Designing a minibinder against GTP cyclohydrolase 1

A histidine sits midway along a beta strand of GTP cyclohydrolase 1 from Microbacteriaceae, its ring offering a flat surface to a neighboring side chain. That strand and an adjacent helix form the site for a 75-residue minibinder. All structures and outcomes here are computed, with effects on binding predicted from modelled interfaces and never measured.

Target sequence: MGVDRARIEAAVAELILAIGEDPGREGLATTPARVAEAYAEFFSGVGADPLRHLRETFPLPEKDAAPQPVIVTGIAFRSICEHHLLPFTGVAHLAYVPGERIVGLGRLPRVVDDLASRPQMQERLGEQIAEALERGLGARVSP

Starting binder sequence: GVLVILQIGNKLYFYVRGGKAKSAFVDKNFKIFYLKVKYDDDDDDDDDDEFYVIVVYKDDDGDKKKIKIKLKIKR

Computed backbone of the complex, before any changes:
Amino acid sequence: MGVDRARIEAAVAELILAIGEDPGREGLATTPARVAEAYAEFFSGVGADPLRHLRETFPLPEKDAAPQPVIVTGIAFRSICEHHLLPFTGVAHLAYVPGERIVGLGRLPRVVDDLASRPQMQERLGEQIAEALERGLGARVSP
Amino acid sequence: GVLVILQIGNKLYFYVRGGKAKSAFVDKNFKIFYLKVKYDDDDDDDDDDEFYVIVVYKDDDGDKKKIKIKLKIKR
């Protein structure tokens, strides 16, 4: 399910009225449309499966040594606090030890972005990222 | 094992799959310098492999501090 931009636009116009402003005044005339466009980005993860970014995997290179851990640092994210729909930002750092398969390193930031692009709490966001990586990268096989 | 660290403002939140979320104050003016991973084959029992992530940062006085987080590899 995607973001319904028209519904957001209408809701923002009502919000402008509700706060006592004029949605037709010069500074606000395009605000509902611009908020709808921003919200389409901020909530692009709602209803999406973050594991879709981890489906393309590759076998580990042939090795008889212990697996090397994967570390990706410096993943900037922006999310929306579910209590008041105001933004919060941060940086994520991820580490995991691969099982039999790995993903491209660029896929890991996409998991973070997908989960952050939802109404969130910081605790839930961290737990969901960890769960997605465990399930998508280290999940043990069921036949 | 999986480790996720979220840095939000002056706090670090640690999430370990199979563990609990943690919060800690990182020095108010400090960023994580690096993460280092080390296997611990010598101290593990026969049931699990494990590794450590070492988070090194500086506090407000410029002193280096480290946090060591143990992760397990599910077999």
């Amino acid at each position: 399910m995607g973001v319904d931009r028209a519904r957001i636009e209408a809701a923002v116009a009502e919000l402008i009225l509700a706060i006592g402003e004029d949605p037709g005044r010069e500074g606000l005339a395009t605000t509902p449309a611009r908020v709808a466009e921003a919200y389409a980005e901020f909530f692009s993860g709602v209803g999406a499966d973050p594991l879709r970014h981890l489906r393309e995997t590759f076998p580990l290179p042939e090795k008889d040594a212990a697996p090397q851990p994967v570390i990706v640092t410096g993943i900037a994210f922006r999310s929306i606090c579910e209590h008041h729909l105001l933004p919060f930002t941060g940086v994520a750092h991820l580490a995991y030890v691969p099982g039999e398969r790995i993903v491209g390193l660029g896929r890991l930031p996409r998991v973070v972005d997908d989960l952050a692009s939802r109404p969130q709490m910081q605790e839930r966001l961290g737990e969901q990222i960890a769960e997605a990586l465990e399930r998508g990268l280290g999940a043990r096989v069921s036949p | 094992g999986v480790l996720v660290i979220l840095q939000i403002g002056n706090k670090l939140y640690f999430y370990v799959r199979g563990g609990k979320a943690k919060s800690a104050f990182v020095d108010k003016n400090f960023k994580i310098f690096y993460l280092k991973v080390k296997y611990d084959d010598d101290d593990d029992d026969d049931d699990d492999d494990e590794f450590y992530v070492i988070v090194v940062y500086k506090d407000d006085d410029g002193d280096k501090k480290k946090i060591k987080i143990k992760l397990k590899i599910k077999r």

The binder's first strand pairs with the target's, with backbone hydrogen bonds from binder residues 1, 3, 5 and 7 to target Val97, Ala95, His93 and Val91. Between them, binder Val2, Val4, Leu6 and Ile8 reach the helix and nearby hydrophobic residues. Each step makes one or two replacements in the parent, the best design so far, and is judged against it.

What does isoleucine in place of binder Leu35 do? It is predicted to be neutral. The leucine, on the fourth strand, rests against target Ile71 and Thr73, whereas the isoleucine meets target His93. One nonpolar contact seems to make up for the others here, and the parent stays.

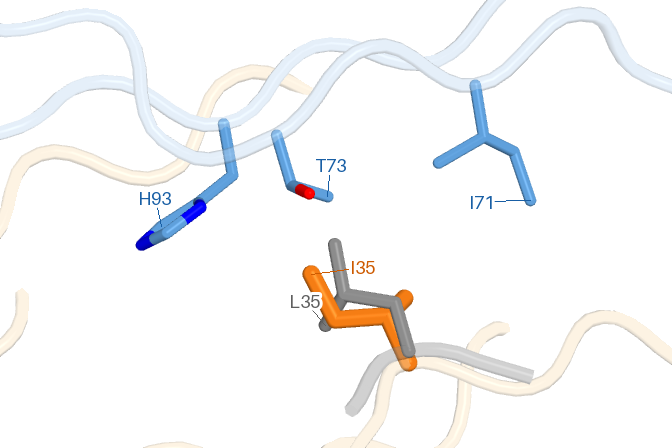
Isoleucine in place of binder Leu35 near target Ile71, Thr73 and His93, with the old side chain gray, the new one orange and target residues blue. Each close-up shows one of several predicted models, with close polar atoms joined by dashes; only those that persist from model to model count as bonds in the text.

How does the binder fare with methionine in place of Gly1 and threonine in place of Ile54? Predicted affinity is about the same. Methionine keeps the backbone hydrogen bond to target Val97 and adds a side-chain contact with it, while position 54 has no lasting target contact either way. Binder Phe51 and Ile73 lose Val97, and binder Tyr39 loses target Ala66, perhaps offsetting the gain. Neither replacement is kept.

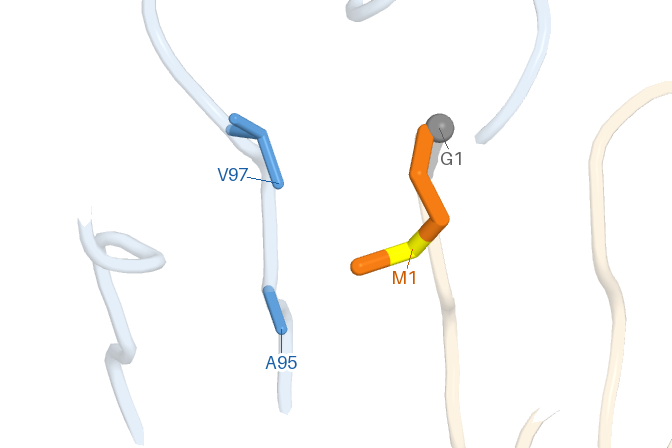
Methionine in place of binder Gly1, with target Ala95 and Val97.

What follows from glutamate in place of binder Asp46? The modelled interface is essentially unchanged. Both side chains carry a negative charge, and neither engages the target steadily from this loop. The parent keeps its aspartate.

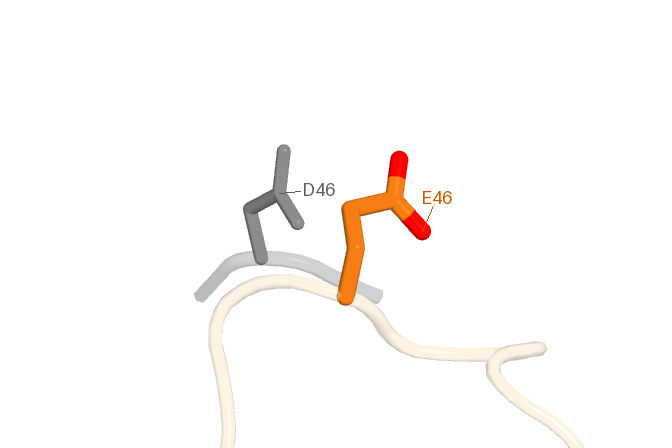
Glutamate in place of binder Asp46, with the old binder overlaid on the new pose and no target residue near enough to draw.

What happens with lysine in place of binder Val2? The design is predicted to bind worse and is set aside. The valine nestles against Ala130, Leu133 and Glu134 of the target helix, but the lysine variant yields no reliable binding arrangement. Despite the nearby glutamate, a long, charged side chain probably suits this partly hydrophobic spot poorly.

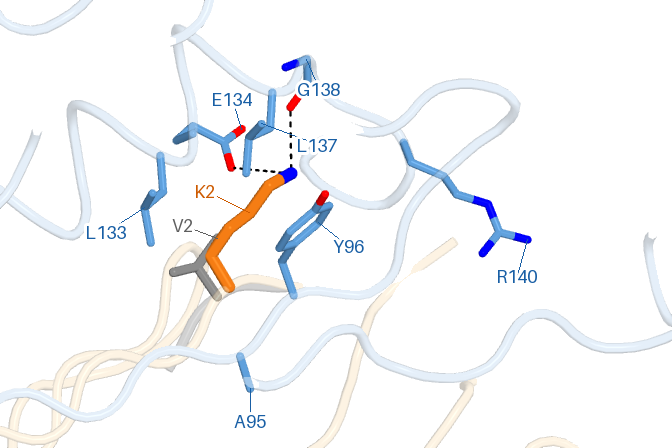
Lysine in place of binder Val2, with target residues including Tyr96, Leu133, Glu134 and Leu137.

What comes of valine in place of binder Ala24 together with threonine in place of Ile54? The pair is computed to be favorable, and both enter the parent. Neither position, on the third and fifth strands, touches the target consistently before or after. Elsewhere, binder Leu3 gains a side-chain contact with target Ala95 and binder Tyr39 trades target Ala66 for Val97, while binder Leu35 and Val37 lose target Ile71 and Pro69, respectively. Valine and threonine both favor strands and may adjust the binder's sheet, but neither can be credited alone.

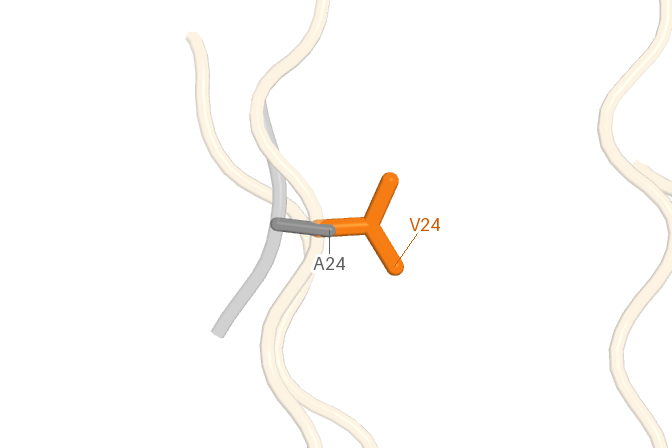
Valine in place of binder Ala24, with no target residue within drawing range.

How do leucine in place of binder Ile5 and asparagine in place of Val37 affect the design? Predicted affinity is much lower, so the parent stands. Leucine retains both the backbone hydrogen bond and the side-chain contact with target His93. The polar asparagine gives up valine's hydrophobic contact with target Ile71. Binder Leu35 also loses His93, and binder Tyr39 loses target Pro69 and Val97. The fourth strand appears to loosen, although either replacement could be responsible.

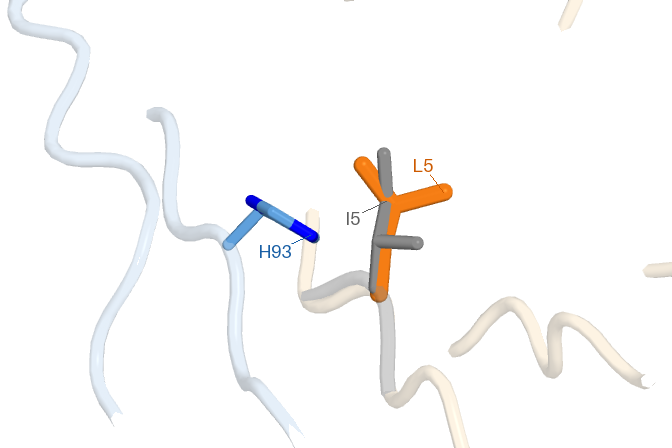
Leucine in place of binder Ile5, beside target His93.

What is the effect of leucine in place of binder Tyr15? The modelled interface deteriorates sharply, and tyrosine stays. From the second strand, the tyrosine lies along target Glu123, Gly126 and Glu127 and hydrogen-bonds to the backbone of target Gln122. Leucine reaches only Gly126 and Glu127 and cannot form that bond. Glycine leaves an open patch on a helix, which a flat ring probably covers better than a short, branched side chain.

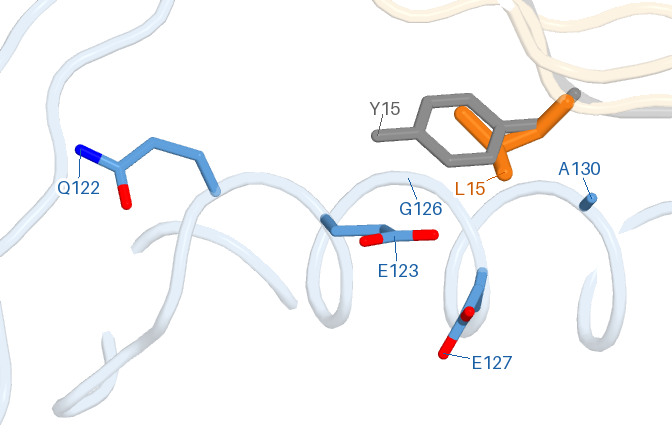
Leucine in place of binder Tyr15, with target Gln122, Glu123, Gly126, Glu127 and Ala130.

And what of tryptophan in place of binder Tyr15? It is predicted to be deleterious, though less so than leucine, and is dropped. The larger ring still covers target Glu123, Gly126 and Glu127, but the hydrogen bond to target Gln122 is gone, and binder Val2 loses target Ala130. Together, the two variants suggest that both the aromatic face and the hydroxyl of tyrosine contribute.

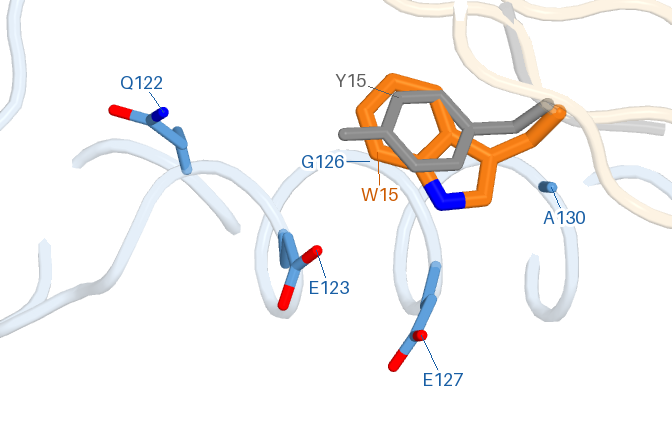
Tryptophan in place of binder Tyr15, with target Gln122, Glu123, Gly126, Glu127 and Ala130.

What does glycine in place of binder Ile5 bring? The design is predicted to bind far worse, and isoleucine remains. The backbone hydrogen bond to target His93 survives, but no side chain is left to lean on the histidine. Binder Leu3, Leu35 and Tyr39 also lose their side-chain contacts with target Ala95, His93 and Val97, respectively. Glycine's flexibility may weaken the pairing strand as well.

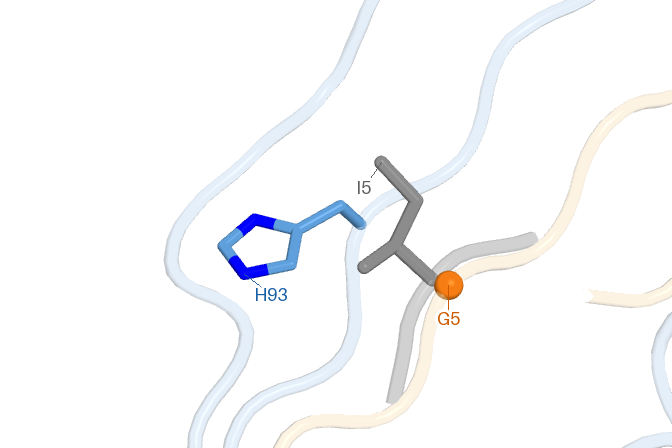
Glycine in place of binder Ile5, beside target His93.

How does the design respond to arginine in place of binder Leu3 and tryptophan in place of Phe51? The combination is computed to be strongly unfavorable and is discarded. In the parent, Leu3 meets target Ala95 through both backbone and side chain, and Phe51 rests on target Val97. The variant cannot be placed on the target with confidence. Added charge or bulk could disturb these nonpolar contacts, but the two effects cannot be separated.

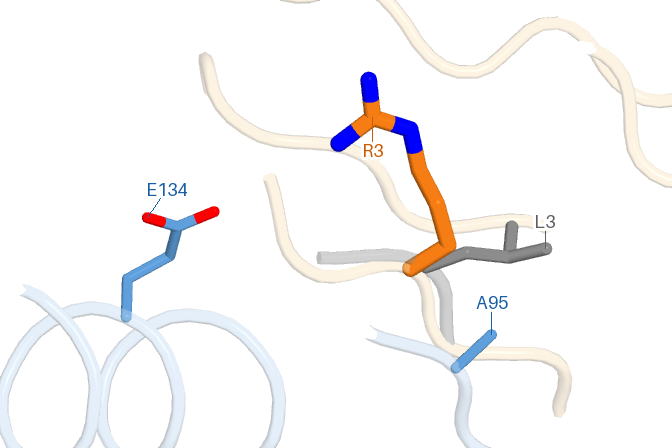
Arginine in place of binder Leu3, with target Ala95 and Glu134.

What changes with isoleucine in place of binder Val26? Predicted affinity is higher, and this design becomes the parent. The loop position makes no persistent target contact with either side chain, so the contacts do not explain the gain.

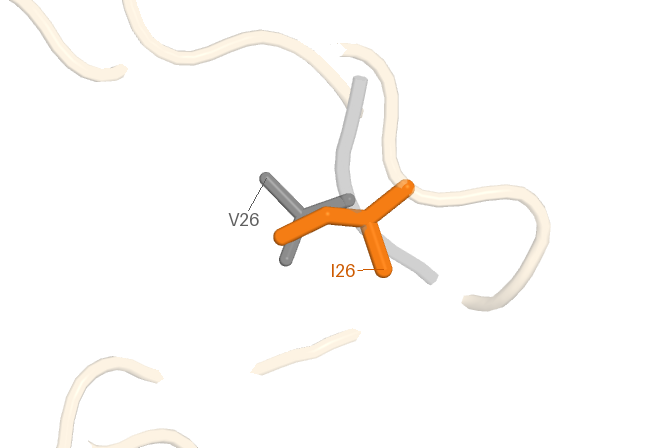
Isoleucine in place of binder Val26, with no target residue close enough to show.

What does isoleucine in place of binder Leu35 do in this parent? It is predicted to be strongly deleterious, so leucine is retained. The leucine now lies against target His93, which the isoleucine only grazes. Binder Leu3 loses its side-chain contact with target Ala95, and binder Tyr39 loses target Val97. The same replacement was computed to be neutral in the starting design, so its effect seems to depend on how the surrounding sheet sits.

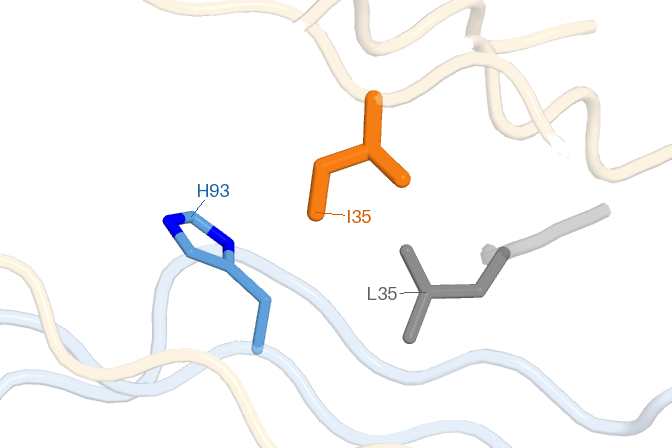
Isoleucine in place of binder Leu35 near target His93, with the old binder superimposed on the new pose.

How does methionine in place of binder Gly1 fare by itself? The modelled interface deteriorates greatly, and the parent is unchanged. Methionine again keeps the hydrogen bond to target Val97 and adds side-chain contact. Binder Gly18 gains a hydrogen bond to target Glu134, and binder Leu71 reaches target Thr73 and His93. However, binder Leu3, Leu35 and Val37 lose side-chain contacts with target Ala95, His93 and Ile71, respectively. The extra bulk may displace contacts that matter more in this parent.

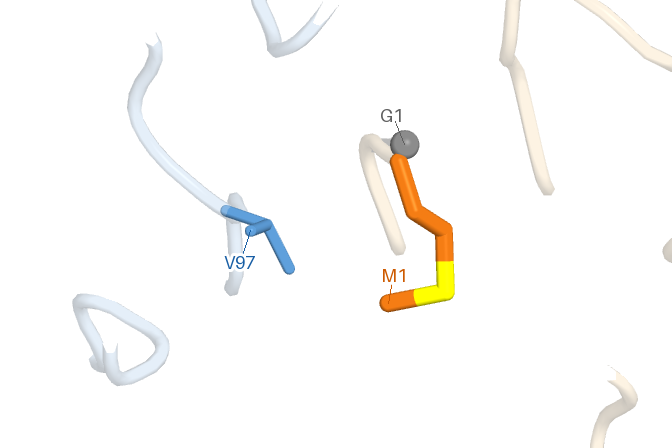
Methionine in place of binder Gly1, beside target Val97.

What results from phenylalanine in place of binder Leu3? The design is predicted to bind much worse and is not kept. The backbone hydrogen bond to target Ala95 holds, but the side-chain contact disappears. New contacts from binder Leu35 to target Thr73 and binder Val37 to target Pro69 do not compensate. The rigid ring may fit this space less well than leucine.

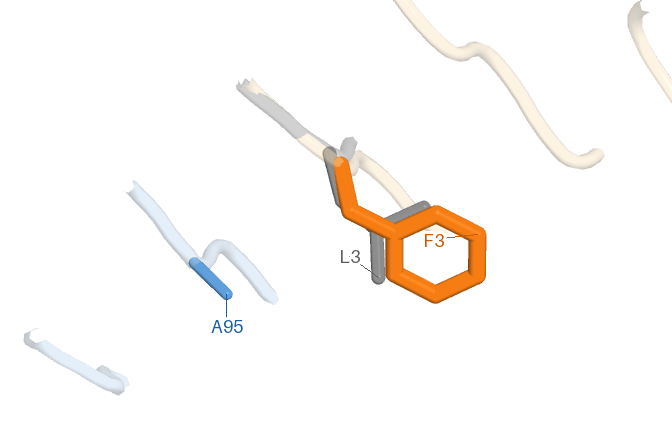
Phenylalanine in place of binder Leu3, beside target Ala95.

What is the outcome of asparagine in place of binder Tyr13? It is predicted to be beneficial and joins the parent. The tyrosine, on the second strand, touches target Gln122, while asparagine makes no sustained target contact. The ring is apparently dispensable, though losing a contact does not itself explain the gain.

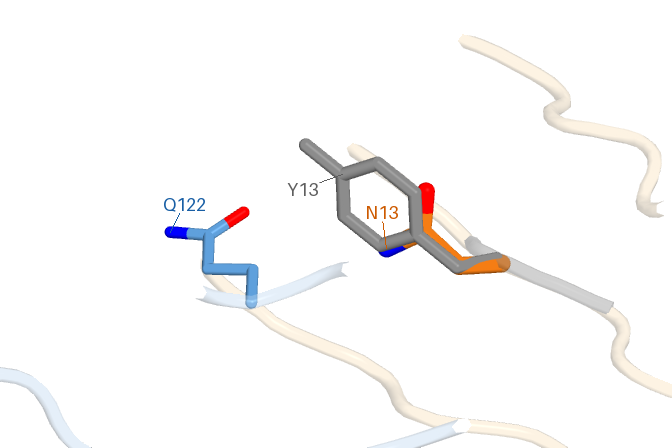
Asparagine in place of binder Tyr13, with target Gln122.

What about methionine in place of binder Gly1 combined with valine in place of Lys66? Predicted affinity is far lower, and neither is adopted. Methionine adds its side-chain contact with target Val97, and position 66, on the sixth strand, stays clear of steady contact. The binder shifts, bringing its Ile67, Ile69 and Leu71 against target Pro69, Ile71 and His93. Meanwhile, binder Leu3, Leu6 and Leu35 lose side-chain contacts with target Ala95, Phe77 and His93. This resembles methionine alone in the previous parent, but the valine's share is unknown.

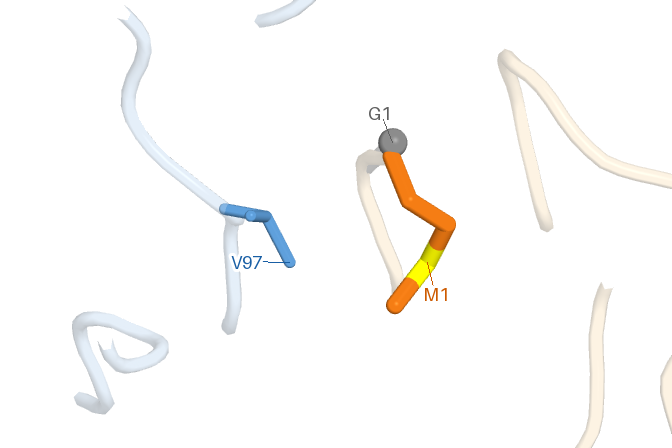
Methionine in place of binder Gly1 in the double replacement, beside target Val97.

How does methionine in place of binder Leu3 perform? It is computed to be highly unfavorable, so leucine stays. Both the backbone bond and the side-chain contact with target Ala95 persist, while binder Ile73 gains target Val97 and binder Tyr39 loses it. These small differences hardly explain so large an effect, though leucine's branched shape may matter.

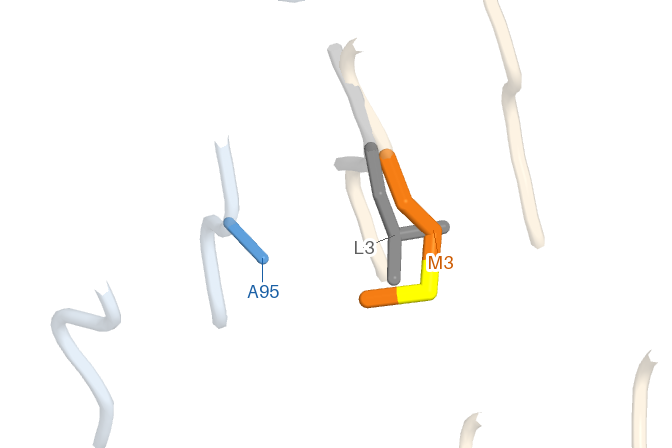
Methionine in place of binder Leu3, beside target Ala95.

The best design overall carries asparagine in place of Tyr13, valine in place of Ala24, isoleucine in place of Val26 and threonine in place of Ile54. It is predicted to bind far better than the start, with a confidently modelled interface, although none of these four residues steadily touches the target.

Final binder sequence: GVLVILQIGNKLNFYVRGGKAKSVFIDKNFKIFYLKVKYDDDDDDDDDDEFYVTVVYKDDDGDKKKIKIKLKIKR

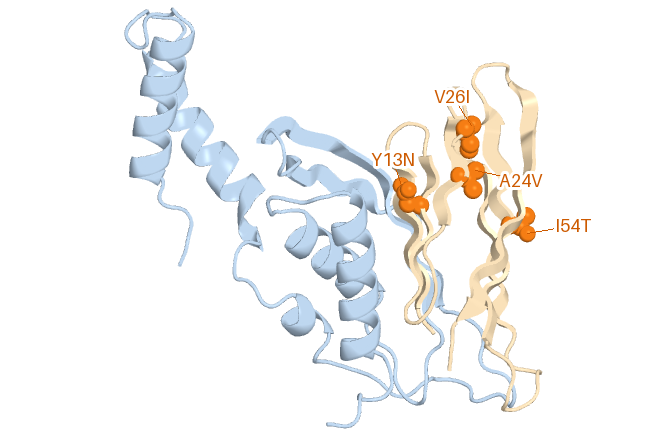
The whole final complex, with the target pale blue, the binder pale orange and side chains that differ from the start as orange spheres.

For this target, the predictions favor a binder strand that pairs with the target from Val91 to Val97 and presents aliphatic side chains on both faces. On one face, binder Val2, Val4, Leu6 and Ile8 cover the target helix and nearby Phe77, Phe88 and Leu94, though only Val2 was varied. On the other, leucine at binder position 3 suits target Ala95, while binder Ile5 and Leu35 meet target His93. Tyrosine is preferred at binder position 15, lying over target Gly126 and bonding to the Gln122 backbone. The best model also has a salt bridge from binder Arg17 to target Glu134, and nonpolar contacts from binder Val37, Tyr39 and Phe51 to target Ile71, Pro69 and Val97.

In the binder, the predictions argue against lysine at position 2, phenylalanine or methionine at 3, glycine at 5, and leucine or tryptophan at 15. In the improved parents they also disfavor methionine at 1 and isoleucine at 35. They favor preserving the central contacts and exploring positions around or away from them, without assuming that an added contact is a gain.